The target is deoxyuridine 5'-triphosphate nucleotidohydrolase from Bilateria, possibly just one domain of it: MPCSEAALQPSPSKRQKGSAVGEPSARLRFTKLSKNACTPSKGSARAAGYDLYSAYDYVIPPMEKAVVKTDIQIALPAGCYGRVAPRSGLAAKHFIDVGAGVIDEDYRGNVGVVLFNFGKETFEVKKGDRIAQLICERIFYPELEEVQALDDTERGEGGFGSTGKN

The starting design is a 65-residue minibinder: ETAEERAARIFRRFRDGSQMLYDSETGRIYQLRRAEYDAATNRVTLTFEDEDGRRRVVTFPDLDQ

Predicted complex (target, then binder):
């Protein structure tokens, strides 16, 4: 049937001027950039993050990487950055890790997932595979202040710093 | 479907995601240039090339359902 978009008027959104940005609940807004995109999903209501899905096929030889496109754009809630975190199954079974996992609050590009293959066999990503999770983390944006000395704490330098190798 | 038609379909699957390979020792970036399908072995071969025409080849079984 003929296009009706020319007859449609967008409803005016109610915005509060001059007051605090009201966010009655945080929302992660998203759009799909192609028909290949899958809606991010949670495994449960209290899951830390939303699953991200590959929009395309990729092949990752040993010791190589791929930047896996999700074909999702996002708008993170104010005061958050997006952390792209690994799925434990990929690491445990296939030696796949996620790199470069920080999405700044104002990023509007295609959300990409960097996958490293630390295994000995070529790993195939299929369109529609769950490849990572996206966690919205609230942070402060502090101003940087250089000082000549820091105050002491009870821990001081007393931590072991034995979190292992990175 | 012929082997050539299947290779063309496979090429599009990997081309659509802009698949690249990166050689960390040389810093070279290789872009997908060709796909081949061997019906006798059911294997896919992807050929990637850098700006200078150097090639990297990846072969794997076609698990397309």
């Amino acid at each position: 049937m003929p296009c009706s978009e020319a007859a449609l008027q967008p409803s005016p959104s109610k915005r509060q001027k001059g007051s605090a940005v009201g966010e009655p609940s945080a929302r992660l807004r998203f759009t799909k950039l192609s028909k290949n995109a899958c809606t991010p999903s949670k495994g449960s209501a209290r899951a830390a993050g939303y699953d991200l899905y590959s929009a395309y096929d990729y092949v990752i030889p040993p010791m190589e990487k791929a930047v896996v496109k999700t074909d999702i754009q996002i708008a993170l809630p104010a005061g958050c950055y997006g952390r792209v975190a690994p799925r434990s199954g990929l690491a445990a079974k296939h030696f796949i890790d996620v790199g470069a996992g920080v999405i700044d609050e104002d990023y509007r590009g295609n959300v990409g997932v960097v996958l490293f293959n630390f295994g000995k066999e070529t790993f195939e990503v299929k369109k529609g595979d769950r490849i990572a999770q996206l966690i919205c983390e609230r942070i402060f944006y502090p101003e940087l202040e250089e000082v000549q000395a820091l105050d002491d704490t009870e821990r001081g330098e007393g931590g072991f710093g034995s979190t292992g190798k990175n | 479907e012929t082997a050539e038609e299947r290779a063309a379909r496979i090429f599009r699957r990997f081309r659509d995601g802009s698949q690249m390979l990166y050689d960390s020792e040389t810093g070279r970036i290789y872009q997908l240039r060709r796909a081949e399908y061997d019906a006798a072995t059911n294997r896919v071969t992807l050929t990637f090339e850098d700006e200078d025409g150097r090639r990297r080849v990846v072969t794997f079984p076609d698990l397309d359902q």

The site spans target strands carrying Y58, V59, E64, K65, K69, E124 and V125, and loops carrying Y56, D57, P61, T122, K126 and D129. The binder meets it with its first helix, the following loop and several strands. Every structure here is computed, as is every verdict on whether binding rises, falls or holds; nothing is measured. Mutations are always in the binder, and each design is compared with the reference, the best so far.

Would dropping R13M/D16F/L46A mean missing a better binder? No, predicted binding declines sharply. In the reference, helix residues R13 and D16 form a salt bridge with target D57 and rest on target Y56, respectively, while strand residue L46 grazes target V59. Methionine cannot keep that charge pair, but with three mutations and no reliable pose, the cause stays open.

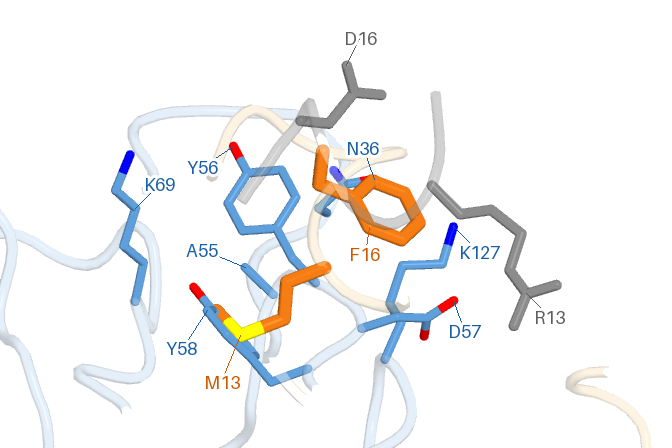
R13M/D16F overlaid on the earlier pose near target Y56 and D57, with old side chains gray, new ones orange and target residues blue. In every panel, a dashed line is a polar contact in that particular model; the text counts only contacts that most of the models share.

What does S18F/F60L/L63M do to binding? It weakens it, by prediction. Loop residue S18 hydrogen-bonds to target K69, strand residue F60 lies against target V59 and E124, and loop residue L63 brushes target E124 and K126. Phenylalanine lacks serine's hydroxyl, though the uncertain placement prevents blaming any one mutation.

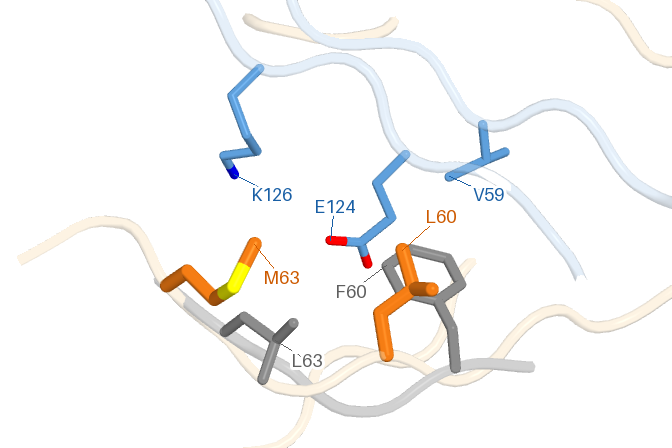
F60L/L63M beside target V59, E124 and K126.

Is D16L/G17N/L21V better, worse or equivalent? Much worse in the model, with no dependable pose. Helix residue G17 sits at the edge of target Y56, Y58 and K69, and strand residue L21 covers target P61. Asparagine might crowd the first spot, and valine might fall short of the second.

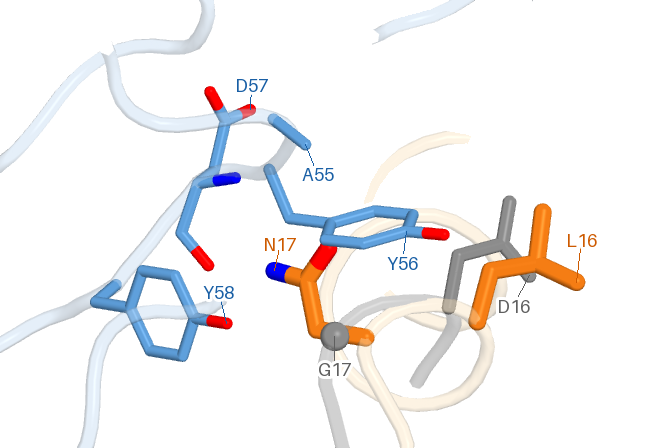
G17N/D16L overlaid on the earlier pose near target Y56, D57 and Y58.

Would swapping the reference for G17W/S18E/F48V improve our hit? No, a large predicted setback. Tryptophan adds bulk where there was no side chain, and valine removes a strand's aromatic ring from target V59. Glutamate could in principle pair with target K69, but no trustworthy pose emerges to show it.

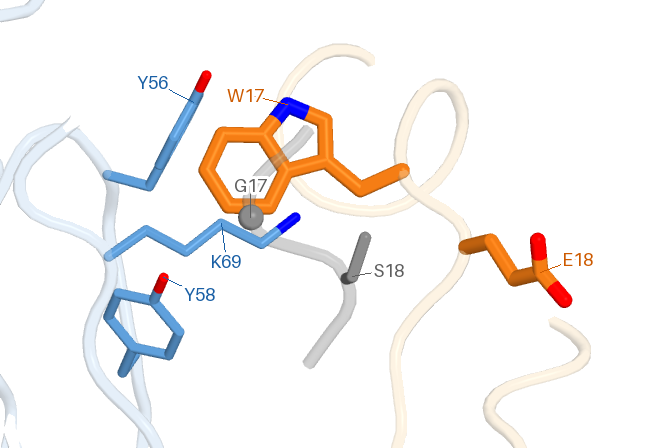
G17W/S18E overlaid on the earlier pose near target Y56, Y58 and K69.

Suppose we discard L46F/L63R: do we lose a better binder? Yes, it is predicted to bind better and becomes the reference. Both leucines only skim the target. Now F46 packs against target V59, R63 forms a salt bridge with target E124, and binder Y22 gains contact with target K65. Added burial and complementary charge could each contribute.

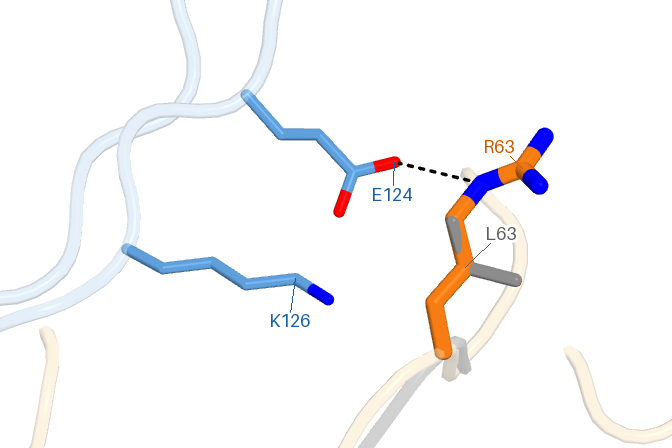
L63R beside target E124 and K126.

How does F60L alone affect binding? Computed binding weakens. Leucine keeps phenylalanine's neighbors, target V59 and E124, and adds target T122, so the contacts don't explain the decline. Perhaps a flat ring fits this surface better than a branched chain.

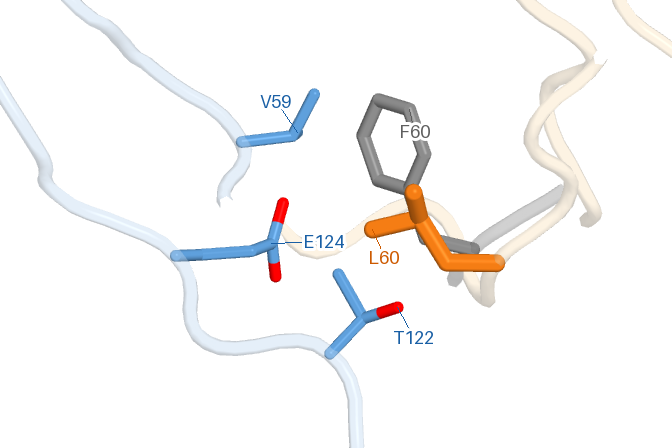
F60L beside target V59, T122 and E124.

Where does S18Q/F60K stand: better, worse or level? Far worse, as modelled, and its position on the target is unclear. Glutamine lengthens the side chain bonded to target K69. Lysine might reach target E124, but puts charge beside hydrophobic target V59 and again removes the ring.

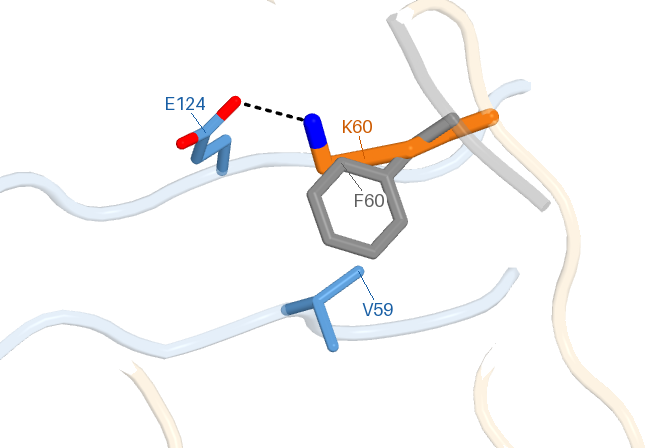
F60K beside target V59 and E124.

Would G17S/Q19F be an upgrade? No, the predicted setback is large, with no settled pose. In this reference, G17's backbone hydrogen-bonds to target Y58, and loop residue Q19 touches target V59 and bonds to its backbone. Phenylalanine offers no side-chain hydrogen bond, and serine may disturb a backbone shape suited to glycine.

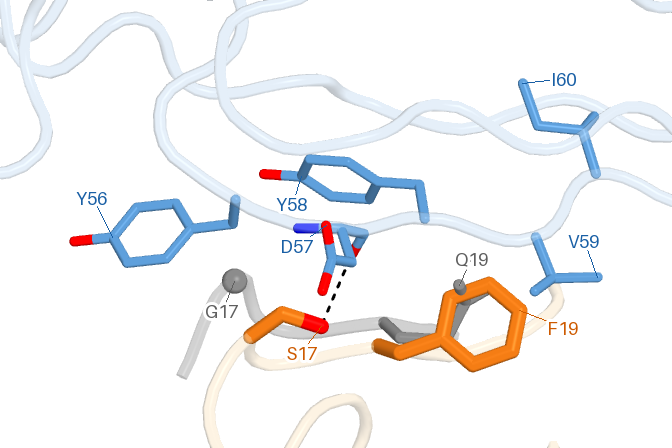
Q19F/G17S beside target Y56, Y58 and V59.

Would we miss a better binder by skipping D16N? No, binding is expected to decline. Asparagine rests on target Y56 just as aspartate does, so the contacts offer no explanation. The two are similar in size, which suggests that the negative charge matters.

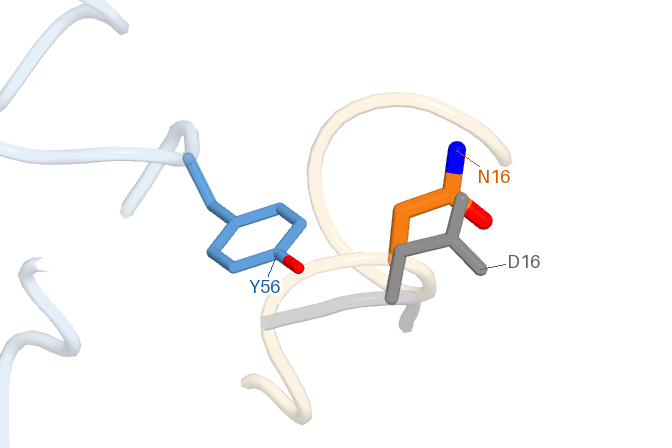
D16N beside target Y56.

What happens to binding with S18P? It weakens greatly in the prediction, which cannot place the binder securely. Proline lacks the hydroxyl that bonds to target K69. It also restricts the backbone, and may distort the loop that presents binder Q19.

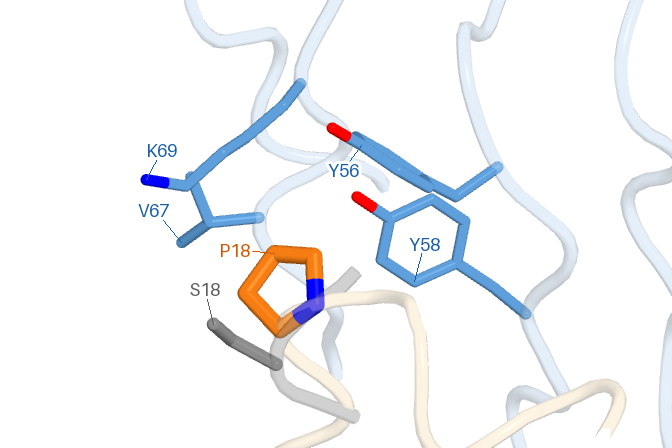
S18P beside target Y56, Y58, V67 and K69.

How would you rate G17A/L21A? A much worse binder, computationally, without a convincing pose. One alanine adds a methyl group beside the backbone bond to target Y58; the other removes most of the side chain covering target P61. Either could be costly.

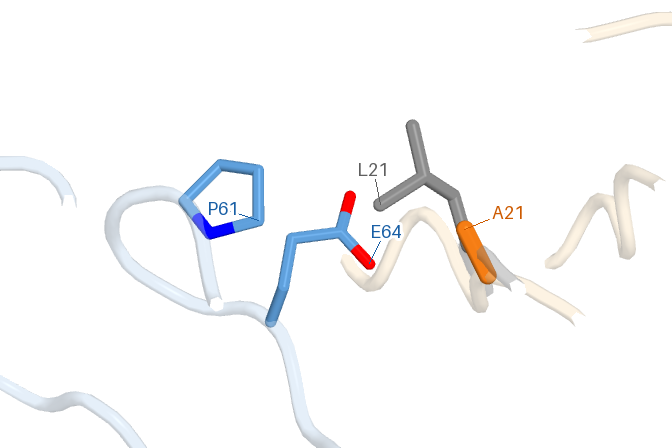
L21A overlaid on the earlier pose near target P61 and E64.

Should F46S/R63M/D64I replace the reference? No, it is a major modelled setback. Serine gives up the ring against target V59, methionine cannot form a salt bridge with target E124, and isoleucine removes a loop acid just touching target K126. Lacking a reliable pose, we cannot separate these effects.

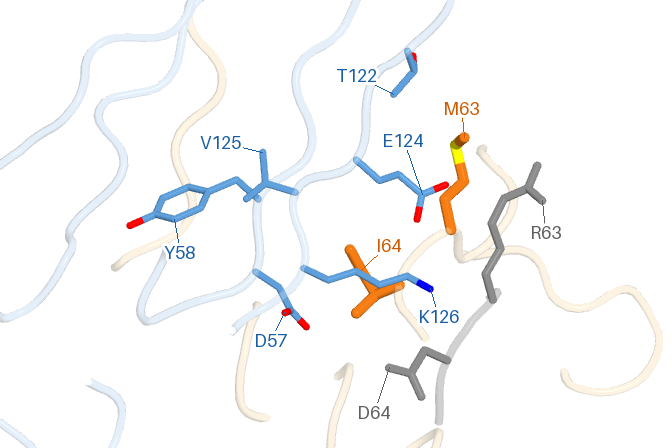
R63M/D64I overlaid on the earlier pose near target E124 and K126.

If D16Q/G17Q/Y22E leaves the panel, does a better binder go with it? No, predicted binding falls steeply and the pose is unresolved. Besides altering both helix residues by target Y56 and Y58, it replaces strand residue Y22, which contacts target K65 and bonds through its backbone to target E64. A glutamate there might repel that acid.

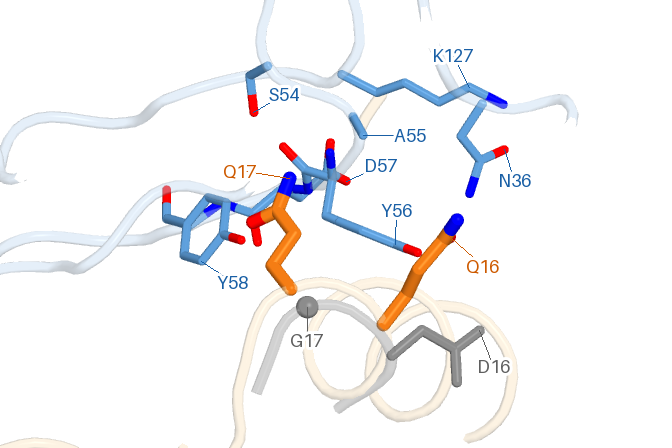
G17Q/D16Q overlaid on the earlier pose near target Y56, D57 and Y58.

What is the effect of R56I? Computed binding weakens drastically, leaving no credible pose. From its strand, R56 makes a salt bridge with target E64, which isoleucine cannot do. Since this mutation stands alone, that charge pair looks like an important anchor.

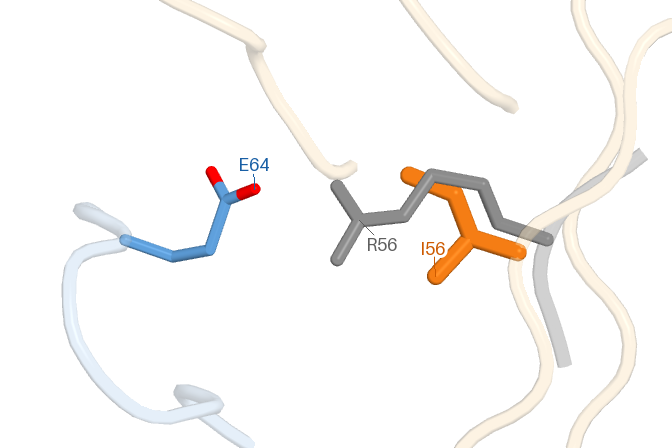
R56I beside target E64.

Is V58L stronger, weaker or equivalent? Stronger, by prediction, and it becomes the reference. On the same strand, binder V58 contacts target P61, whereas leucine settles against target V59. Its longer nonpolar side chain may fill this hydrophobic patch more fully.

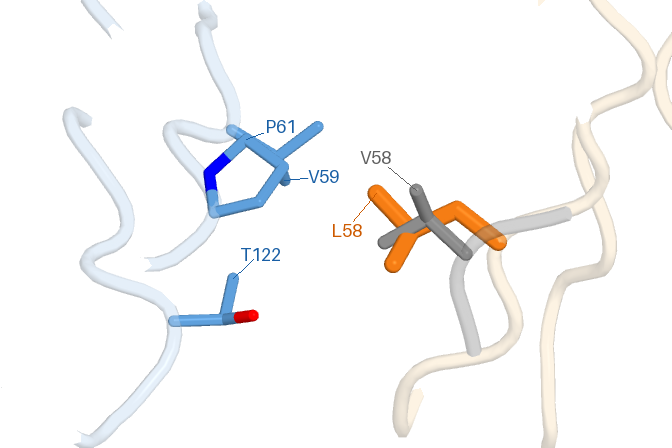
V58L beside target V59, P61 and T122.

Would switching to R56Y/R63D improve matters? No, the expected setback is severe and the placement doubtful. The arginines pair with target E64 and E124, and R63's backbone also bonds to target K126. Both positive charges go, and aspartate may repel target E124.

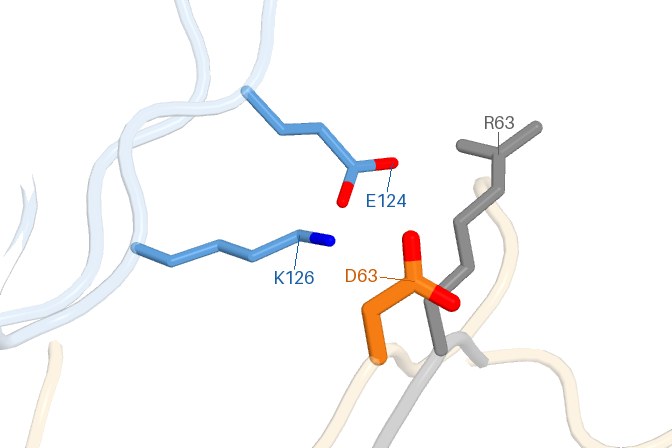
R63D beside target E124 and K126.

Would leaving out D62Q cost us a better binder? No, it is predicted to bind about the same, so the reference stays. Loop residue D62 has no steady target contact. Glutamine just reaches target K126, which binder R63 now also leans on, apparently to little effect.

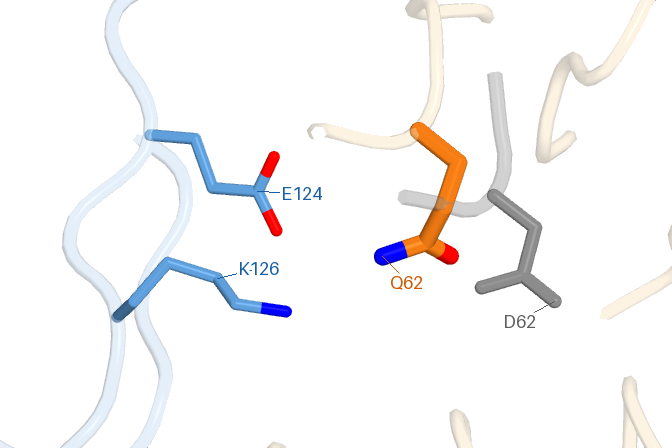
D62Q beside target E124 and K126.

What does G17V/L58F do? It greatly weakens modelled binding, and no firm pose results. Valine puts a branched side chain by the backbone bond to target Y58, while phenylalanine may overfill leucine's place against target V59. Neither is tested alone.

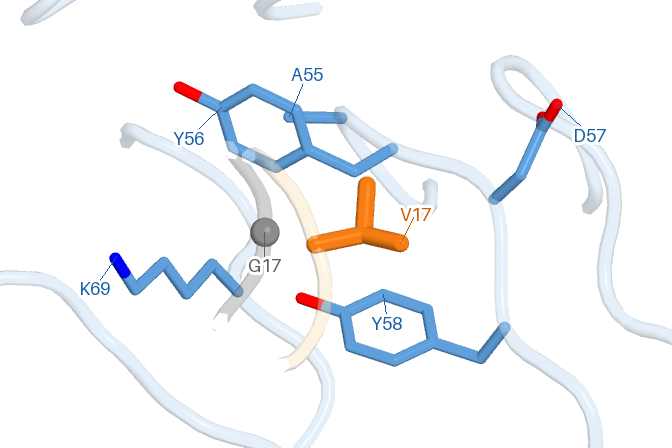
G17V overlaid on the earlier pose near target Y56, Y58 and K69.

And F14L/F46L/D62Q: better, worse or equivalent? Far better in the prediction, so it becomes the reference. Helix residue L14 keeps phenylalanine's contacts with target D57 and Y58 but leaves target V59. L46 stays against target V59, and Q62 skims target E124. Binder Q19 gains contact with target Y58, and binder F60 with target T122 and E124. Meanwhile, binder G17 and S18 lose their hydrogen bonds, and binder Y22 leaves target K65. Smaller side chains may let the binder reseat, but no single mutation can claim the gain.

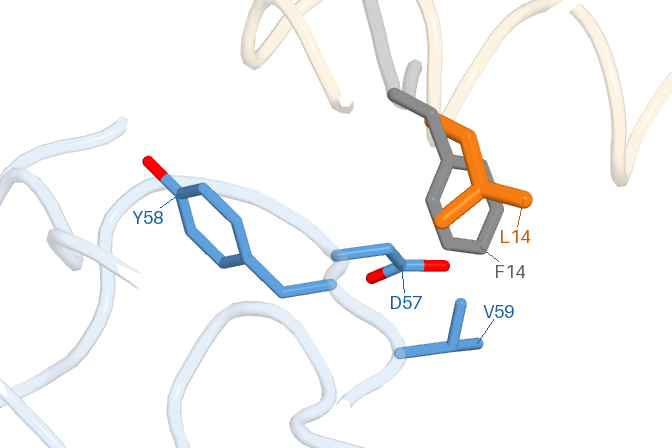
F14L beside target D57, Y58 and V59.

This design is the best overall. It carries F14L/V58L/D62Q/L63R, has a confidently modelled interface and is predicted to bind far better than the start: ETAEERAARIFRRLRDGSQMLYDSETGRIYQLRRAEYDAATNRVTLTFEDEDGRRRVLTFPQRDQ

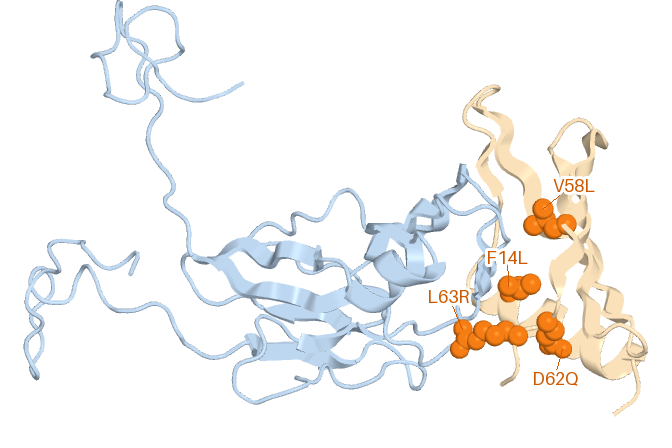
The final complex, with the target pale blue, the binder pale orange and side chains differing from the start as orange spheres.

So what does this target want? The predictions favor a hydrophobic center: binder L46 and F60 on target V59, L21 and L58 finally on target P61, and L14 against target Y58. Position 60 prefers phenylalanine to leucine, and position 58 leucine to valine. Binder Q19 adds a hydrogen bond to the backbone of target V59.

Around that center, they favor arginines facing target acids: R13 at D57, R56 at E64, and R63, which ends up hydrogen-bonded to E124 and paired with D129, despite the like charge of K126 nearby. The evidence is most direct for R56. Aspartate suits binder position 16, against target Y56.

The predictions argue against removing those charges or putting proline at binder position 18. Keeping binder G17 also looks prudent: every design replacing it fares much worse, although each carries other mutations too.